# Shaping a minibinder against YlqD

The target is the YlqD protein from Bacillaceae: MQIIKKVAVKHVLTERMREKMMSDLKKDQERLEKEIEQLRFQMQKQLKSVETIRRSGEIRERFHKEIDKRKDKIHSSDFQRSQLEQLPLHSEISSGYVDAMEEIEEGAEWPSPEQEIVVRDGEIIKIRQNRTDNDDGMV

The starting design is a 90-residue minibinder: MIKRTFELEVNGEKPTVFAELHVEDGVSTVDVIVETRDPKSGELLTISNTVDGKPLESDDPDETLDEALERLARQYAEFYQFLRRFINNN

Predicted starting complex, target first:
């Protein structure tokens, strides 16, 4: 009898993968920093053309909201880089599940052992079974 | 020990984050578990990690402990999304 089973997919954190992620985060942070400077410049340009304190305050508030959004994204990027540095190389990152067909028969283990597919740089390098409690005969 | 659960909305996903704060001898650590659903399979995905160092440091004196934990939880949920997005695009 065949059943549908979910098989976990894990990806290996290779040096190439980490370097690419770090590079992408750095480029994004640099872009955000440039956007902040552009916003500050545009804010000053608009402030030079206004004659009232009320209008000046409205301009500052609008631009500060946009600047703060970018600052928040930079703080998020800093956190992501820090966490990425702490992950050990070759650690396995859970990325999702795929459906698989499994043949079952009388006498089979139940629940069926969990299965994993491990991917490294686009290649399946391992297909394994993980058992949560297969060694405890002392209940 | 302080335990909190946050049901968040982060970049169009609705992760649940479980945070446990441990303070011992002036040292703070936060154990974080993120649960989210895989959009293709519908299965729960979980990831756990310990966020160490100064996880609850805040420049805002009005930020409560719960607000600081939520900020950390949101940051870690975003990190997990970044990892998954990178993997799915590469």
């Amino acid at each position: 009898m065949q059943i549908i089973k979910k098989v976990a997919v894990k990806h290996v954190l290779t040096e190439r993968m980490r370097e690419k992620m770090m590079s992408d985060l750095k480029k994004d942070q640099e872009r955000l920093e440039k956007e902040i400077e552009q916003l500050r410049f545009q804010m000053q340009k608009q402030l030079k053309s206004v004659e009232t304190i009320r209008r000046s305050g409205e301009i500052r508030e609008r631009f500060h909201k946009e600047i703060d959004k970018r600052k928040d994204k930079i703080h998020s990027s800093d956190f992501q880089r820090s966490q990425l540095e702490q992950l050990p190389l070759h650690s396995e990152i859970s990325s999702g599940y795929v459906d698989a067909m499994e043949e079952i028969e009388e006498g089979a283990e139940w629940p069926s052992p969990e299965q994993e597919i491990v991917v490294r740089d686009g290649e399946i390098i391992k297909i394994r079974q993980n058992r949560t409690d297969n060694d405890d005969g002392m209940v | 020990m302080i335990k909190r659960t946050f049901e968040l909305e982060v970049n169009g996903e609705k992760p649940t984050v479980f945070a446990e704060l441990h303070v011992e001898d002036g040292v703070s650590t936060v154990d974080v578990i993120v649960e989210t659903r895989d959009p293709k399979s519908g299965e729960l995905l979980t990831i756990s990690n310990t966020v160490d160092g100064k996880p609850l440091e805040s420049d805002d004196p009005d930020e409560t402990l719960d607000e600081a934990l939520e900020r950390l939880a949101r940051q870690y949920a975003e990190f997990y999304q970044f990892l998954r997005r990178f993997i799915n695009n590469n």

The binder's helix lies against target helices bearing Met17, Met21, Phe79 and Gln83, while binder strands meet the target strand around Tyr97. Both chains have a Phe79. Every structure here, and every gain, loss or tie, is computed rather than measured. Each variant is made from, and compared with, the best design so far, called the incumbent.

## The middle of the binder helix

Q: Is L45M+F79I predicted to strengthen or weaken binding?

A: It is predicted to weaken it greatly. In the incumbent, binder Leu45 rests on target Gly96 and Tyr97, and binder Phe79 nestles among target Gln80, Gln83, Leu84 and Leu87. The variant cannot be placed reliably, so its contacts are unknown, and neither edit can be blamed alone.

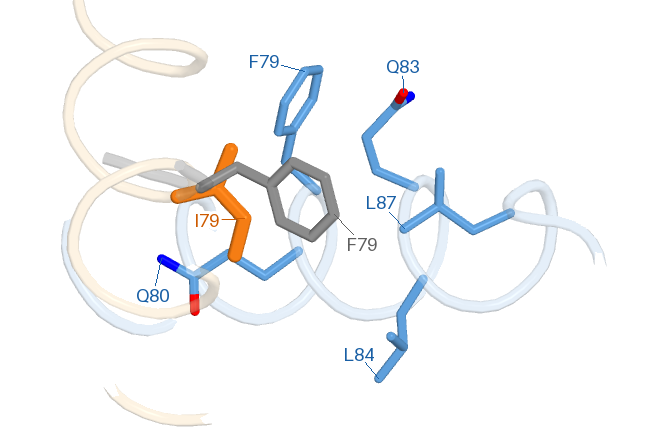
F79I is overlaid on the earlier pose near target Gln80, Gln83, Leu84 and Leu87, with the old side chain gray, the new orange and target residues blue. These views use one predicted model apiece and draw its polar contacts as dashes; only those that persist from model to model count as bonds in the text.

Q: Is the binder improved by E78D+F79L?

A: It appears not; predicted binding worsens. Binder Asp78 keeps the hydrogen bond to target Ser76 and adds a backbone hydrogen bond with Gln80. Binder Leu79, however, no longer reaches target Leu84 or Leu87, a loss that may outweigh the added bond.

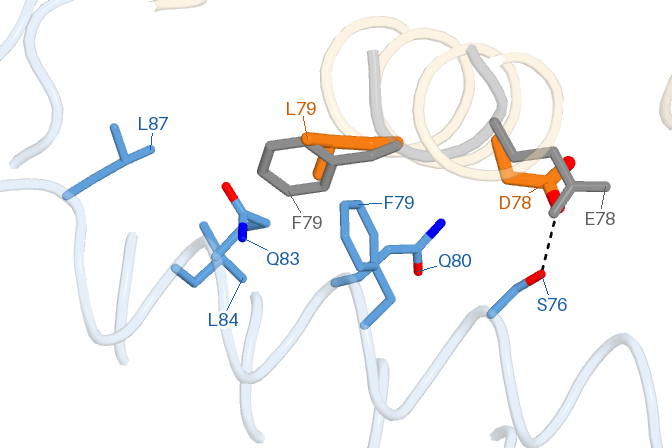
E78D+F79L is shown with target Ser76, Gln80, Gln83, Leu84 and Leu87.

Q: Does Q75T make this a weaker binder?

A: Yes, it is predicted to be weaker. Both glutamine and threonine touch target Phe79, so the contacts do not explain the drop.

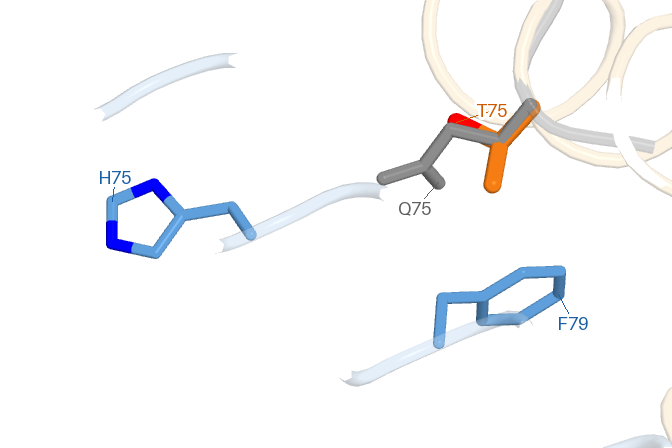
Q75T is shown beside target His75 and Phe79.

Q: Is F79H expected to strengthen or weaken binding?

A: It is expected to weaken it sharply, and no dependable bound arrangement emerges. Histidine is aromatic but smaller and more polar than phenylalanine, probably a poor match for target Leu84 and Leu87.

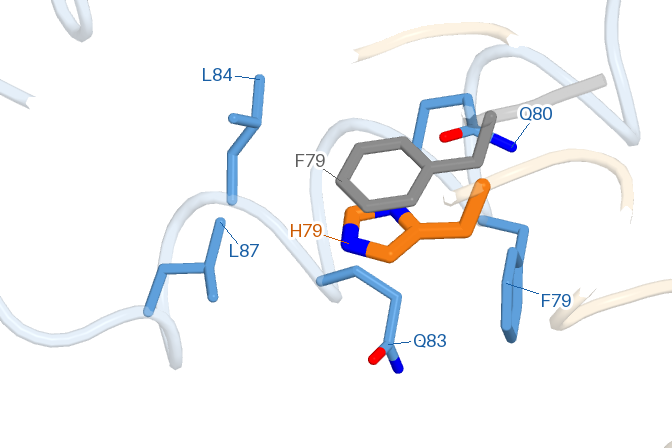
F79H is shown with target Gln80, Gln83, Leu84 and Leu87.

## Along the helix and the neighboring strand

Q: Does F86E improve the binder?

A: It appears so; predicted binding improves, and this variant becomes the incumbent. Binder Phe86, near the helix's end, lies against target Met17, Lys20 and Met21. Glutamate keeps the Met21 contact and forms a salt bridge with Lys20, which plausibly outweighs sitting near the target's negatively charged Asp24.

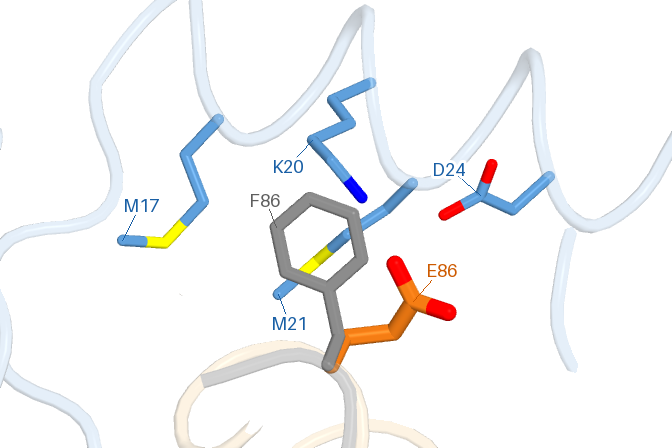
F86E is shown with target Met17, Lys20, Met21 and Asp24.

Q: Might Y76Q make the binder weaker?

A: Yes, modelled binding is weaker. Binder Tyr76 presses against target Phe79 and Gln83 and hydrogen-bonds to the latter. Glutamine keeps only the bond, suggesting that the packing is what counts.

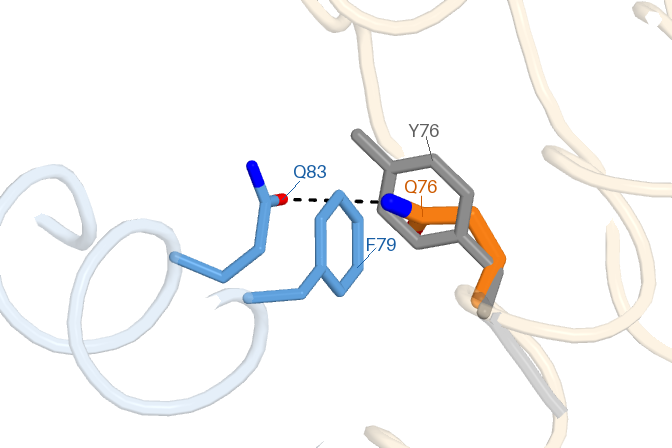
Y76Q is shown beside target Phe79 and Gln83.

Q: Is I47F+E86W predicted to strengthen or weaken binding?

A: It is predicted to strengthen it, and both edits carry forward. On the binder strand, Phe47 reaches target Leu87, where isoleucine makes no lasting contact. Binder Trp86 gives up the salt bridge but covers target Met17, Lys20 and Met21 and hydrogen-bonds to Asp24. A broad ring with an NH donor seems suited to this partly oily, partly charged patch, though the credit cannot be divided between the edits. Binder Leu45 also gains target Ser94, while binder Glu78 loses its bond to target Ser76.

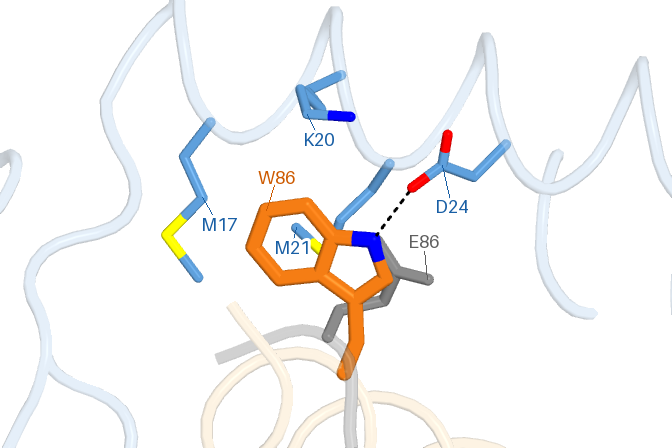
E86W is shown with target Met17, Lys20, Met21 and Asp24.

Q: Is the binder improved by L45Y+W86L?

A: It appears not; predicted binding is far worse. Binder Leu45 spans target Ser94 through Tyr97, whereas tyrosine touches only Gly96. Binder Leu86 retains only target Met21 and cannot hydrogen-bond to Asp24, and binder Glu43 loses target Lys6. Two patches shrink together, so either edit could be responsible.

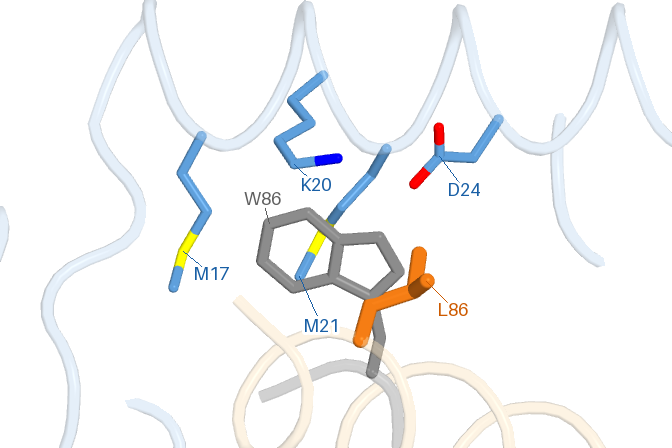
W86L is shown with target Met17, Lys20, Met21 and Asp24.

## The binder's loop and strand

Q: Does P55Y make this a weaker binder?

A: No, it is predicted to be stronger, and it becomes the incumbent. Binder Pro55, in a loop, has no consistent target contact. Tyrosine lies against target Phe79 and Ser82 and hydrogen-bonds to Ser82 and Gln86, probably helping by widening the interface. Binder Tyr76 and Glu78 also regain their bonds to target Gln83 and Ser76, respectively.

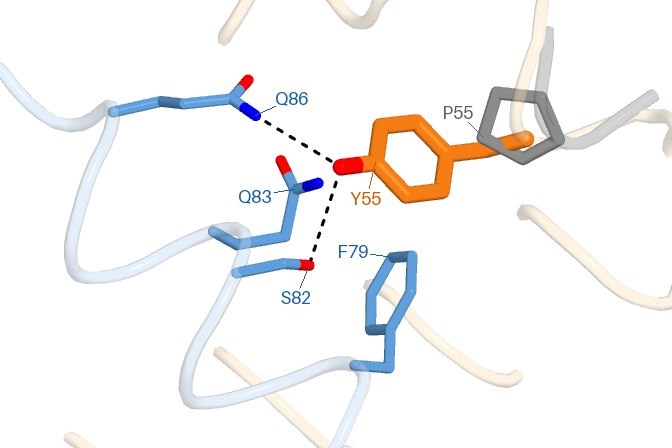
P55Y is shown with target Phe79, Ser82, Gln83 and Gln86.

Q: Is E43R+Q75K expected to strengthen or weaken binding?

A: Neither; predicted binding stays about the same, and the incumbent stands. Binder Arg43 keeps target Lys6 and Tyr97 and adds a salt bridge to Glu114, while binder Lys75 still touches target Phe79. The hydrogen bonds from binder Tyr76 and Glu78 disappear, perhaps offsetting any gain.

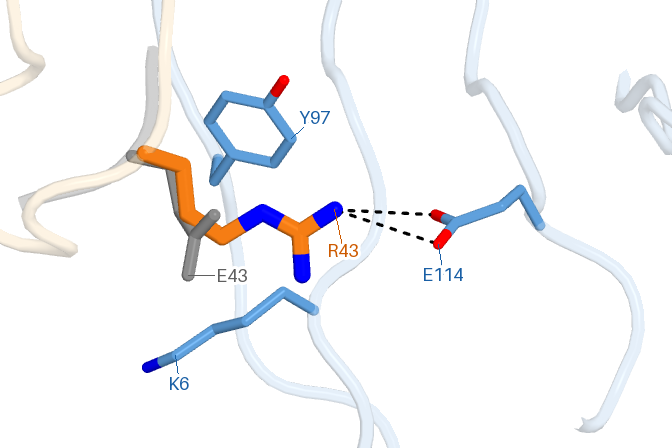
E43R is shown with target Lys6, Tyr97 and Glu114.

Q: Does E43R alone improve the binder?

A: It appears not; predicted binding hardly changes, so the edit is not kept. Arginine leans on target Lys6 and Tyr97 as glutamate does, this time without the salt bridge. The sign of the charge here seems to matter little.

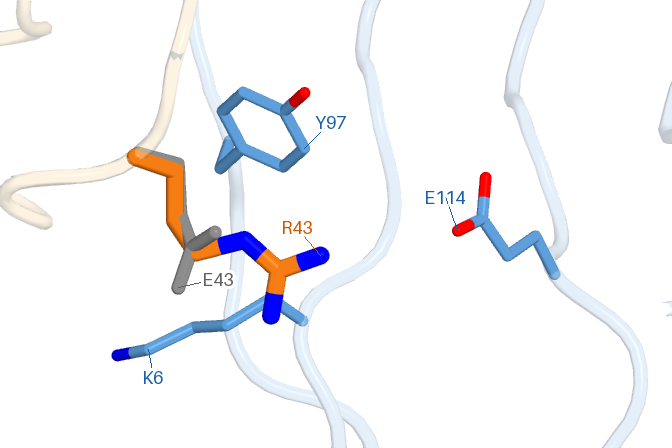
E43R alone is shown with target Lys6, Tyr97 and Glu114.

## Nonpolar contacts across the interface

Q: Might Y76M make the binder weaker?

A: Not weaker, just about equivalent in the prediction, so tyrosine stays. Methionine loses the hydrogen bond but still fits against target Phe79 and Gln83. Together with Y76Q, this suggests that packing matters more than the bond.

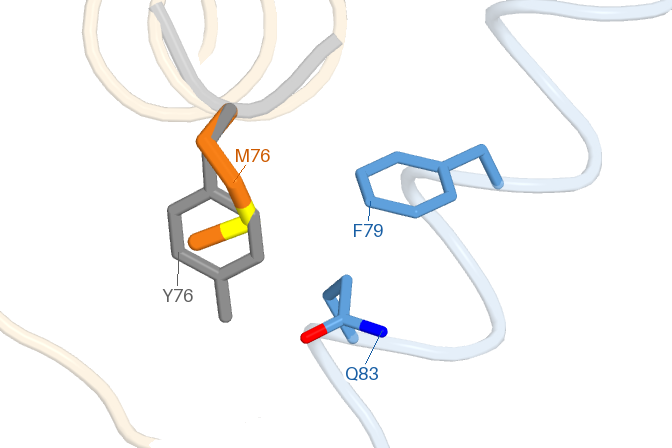
Y76M is shown beside target Phe79 and Gln83.

Q: Is I87M predicted to strengthen or weaken binding?

A: Neither; predicted binding is similar, and the incumbent remains. Like isoleucine, methionine contacts target His11, Met17, Ile93 and Ser95. Binder Phe47 gains target Ile93 and binder Asn49 gains target Leu87, while binder Leu45 loses target Ser94, with no evident net benefit.

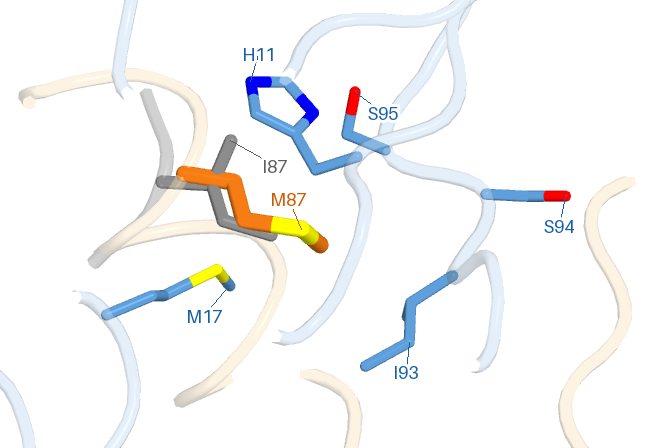
I87M is shown with target His11, Met17, Ile93, Ser94 and Ser95.

Q: Is the binder improved by F47H?

A: It appears not; computed binding holds level, and phenylalanine stays. Histidine only grazes target Leu87, and binder Tyr76 loses its bond to target Gln83. Close packing from binder position 47 therefore seems dispensable in this incumbent.

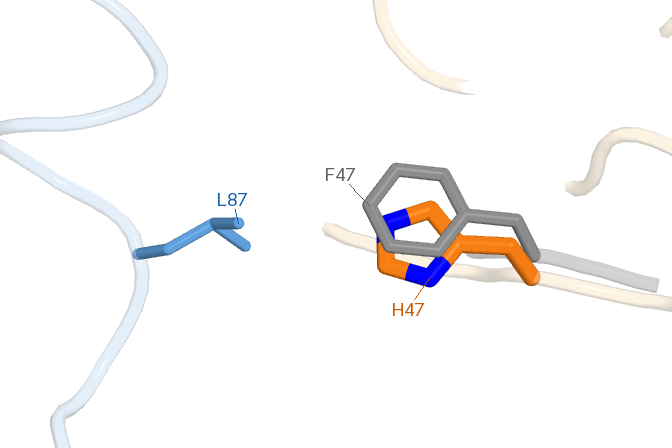
F47H is shown beside target Leu87.

Q: Does I87V make this a weaker binder?

A: No, it is predicted to be about equal, and isoleucine stays. The smaller valine keeps target His11 and Met17 but loses Ile93 and Ser95, and binder Tyr76 again loses its hydrogen bond. The retained contacts may be enough.

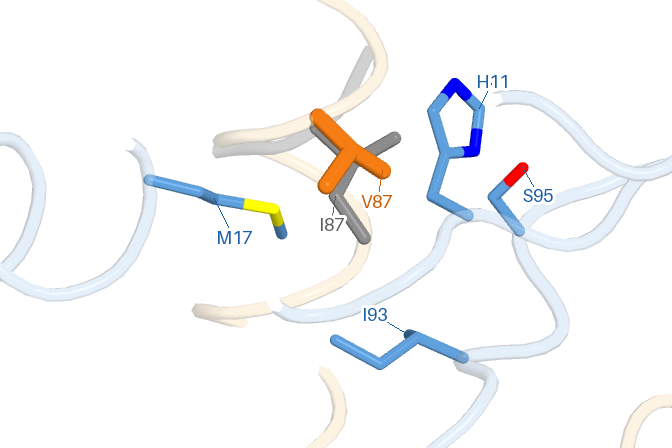
I87V is shown with target His11, Met17, Ile93 and Ser95.

Q: Is Y76I+F79I expected to strengthen or weaken binding?

A: It is expected to weaken it. Binder Ile76 keeps target Phe79 but loses Gln83. Binder Ile79 touches target Phe79, Gln80 and Gln83 but misses Leu84 and Leu87. Binder Glu78 and Ile87 also lose target Ser76 and Ile93, respectively. The shorter, branched side chains probably lack reach, though neither edit is tested alone.

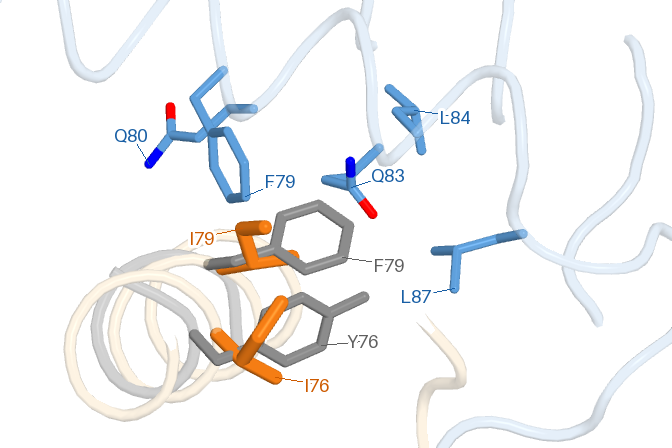
Y76I+F79I is shown with target Phe79, Gln80, Gln83, Leu84 and Leu87.

## The whole interface

The best design carries I47F+P55Y+F86W and is predicted to bind far better than the start: MIKRTFELEVNGEKPTVFAELHVEDGVSTVDVIVETRDPKSGELLTFSNTVDGKYLESDDPDETLDEALERLARQYAEFYQFLRRWINNN

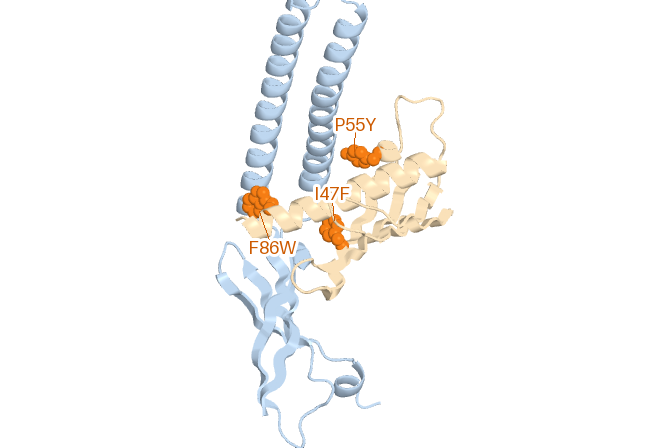
The final complex shows the target in pale blue and the binder in pale orange, with side chains that differ from the start as orange spheres.

The predictions favor phenylalanine at binder position 79, reaching target Leu84 and Leu87. Around target Phe79, they favor binder Tyr55 with its added hydrogen bonds, tyrosine or methionine at 76, and glutamine over threonine at 75. Binder position 86 appears to benefit from a polar contact with target Lys20 or Asp24, and tryptophan supplies one while covering the nearby methionines. Binder Leu45 is worth keeping against the target strand, although its replacements come only in pairs with other edits.

Binder positions 43, 47 and 87 tolerate the single edits tried. The predictions argue against smaller or more polar residues at binder position 79, against keeping a hydrogen bond at the cost of packing at 76, and against combining tyrosine at 45 with leucine at 86.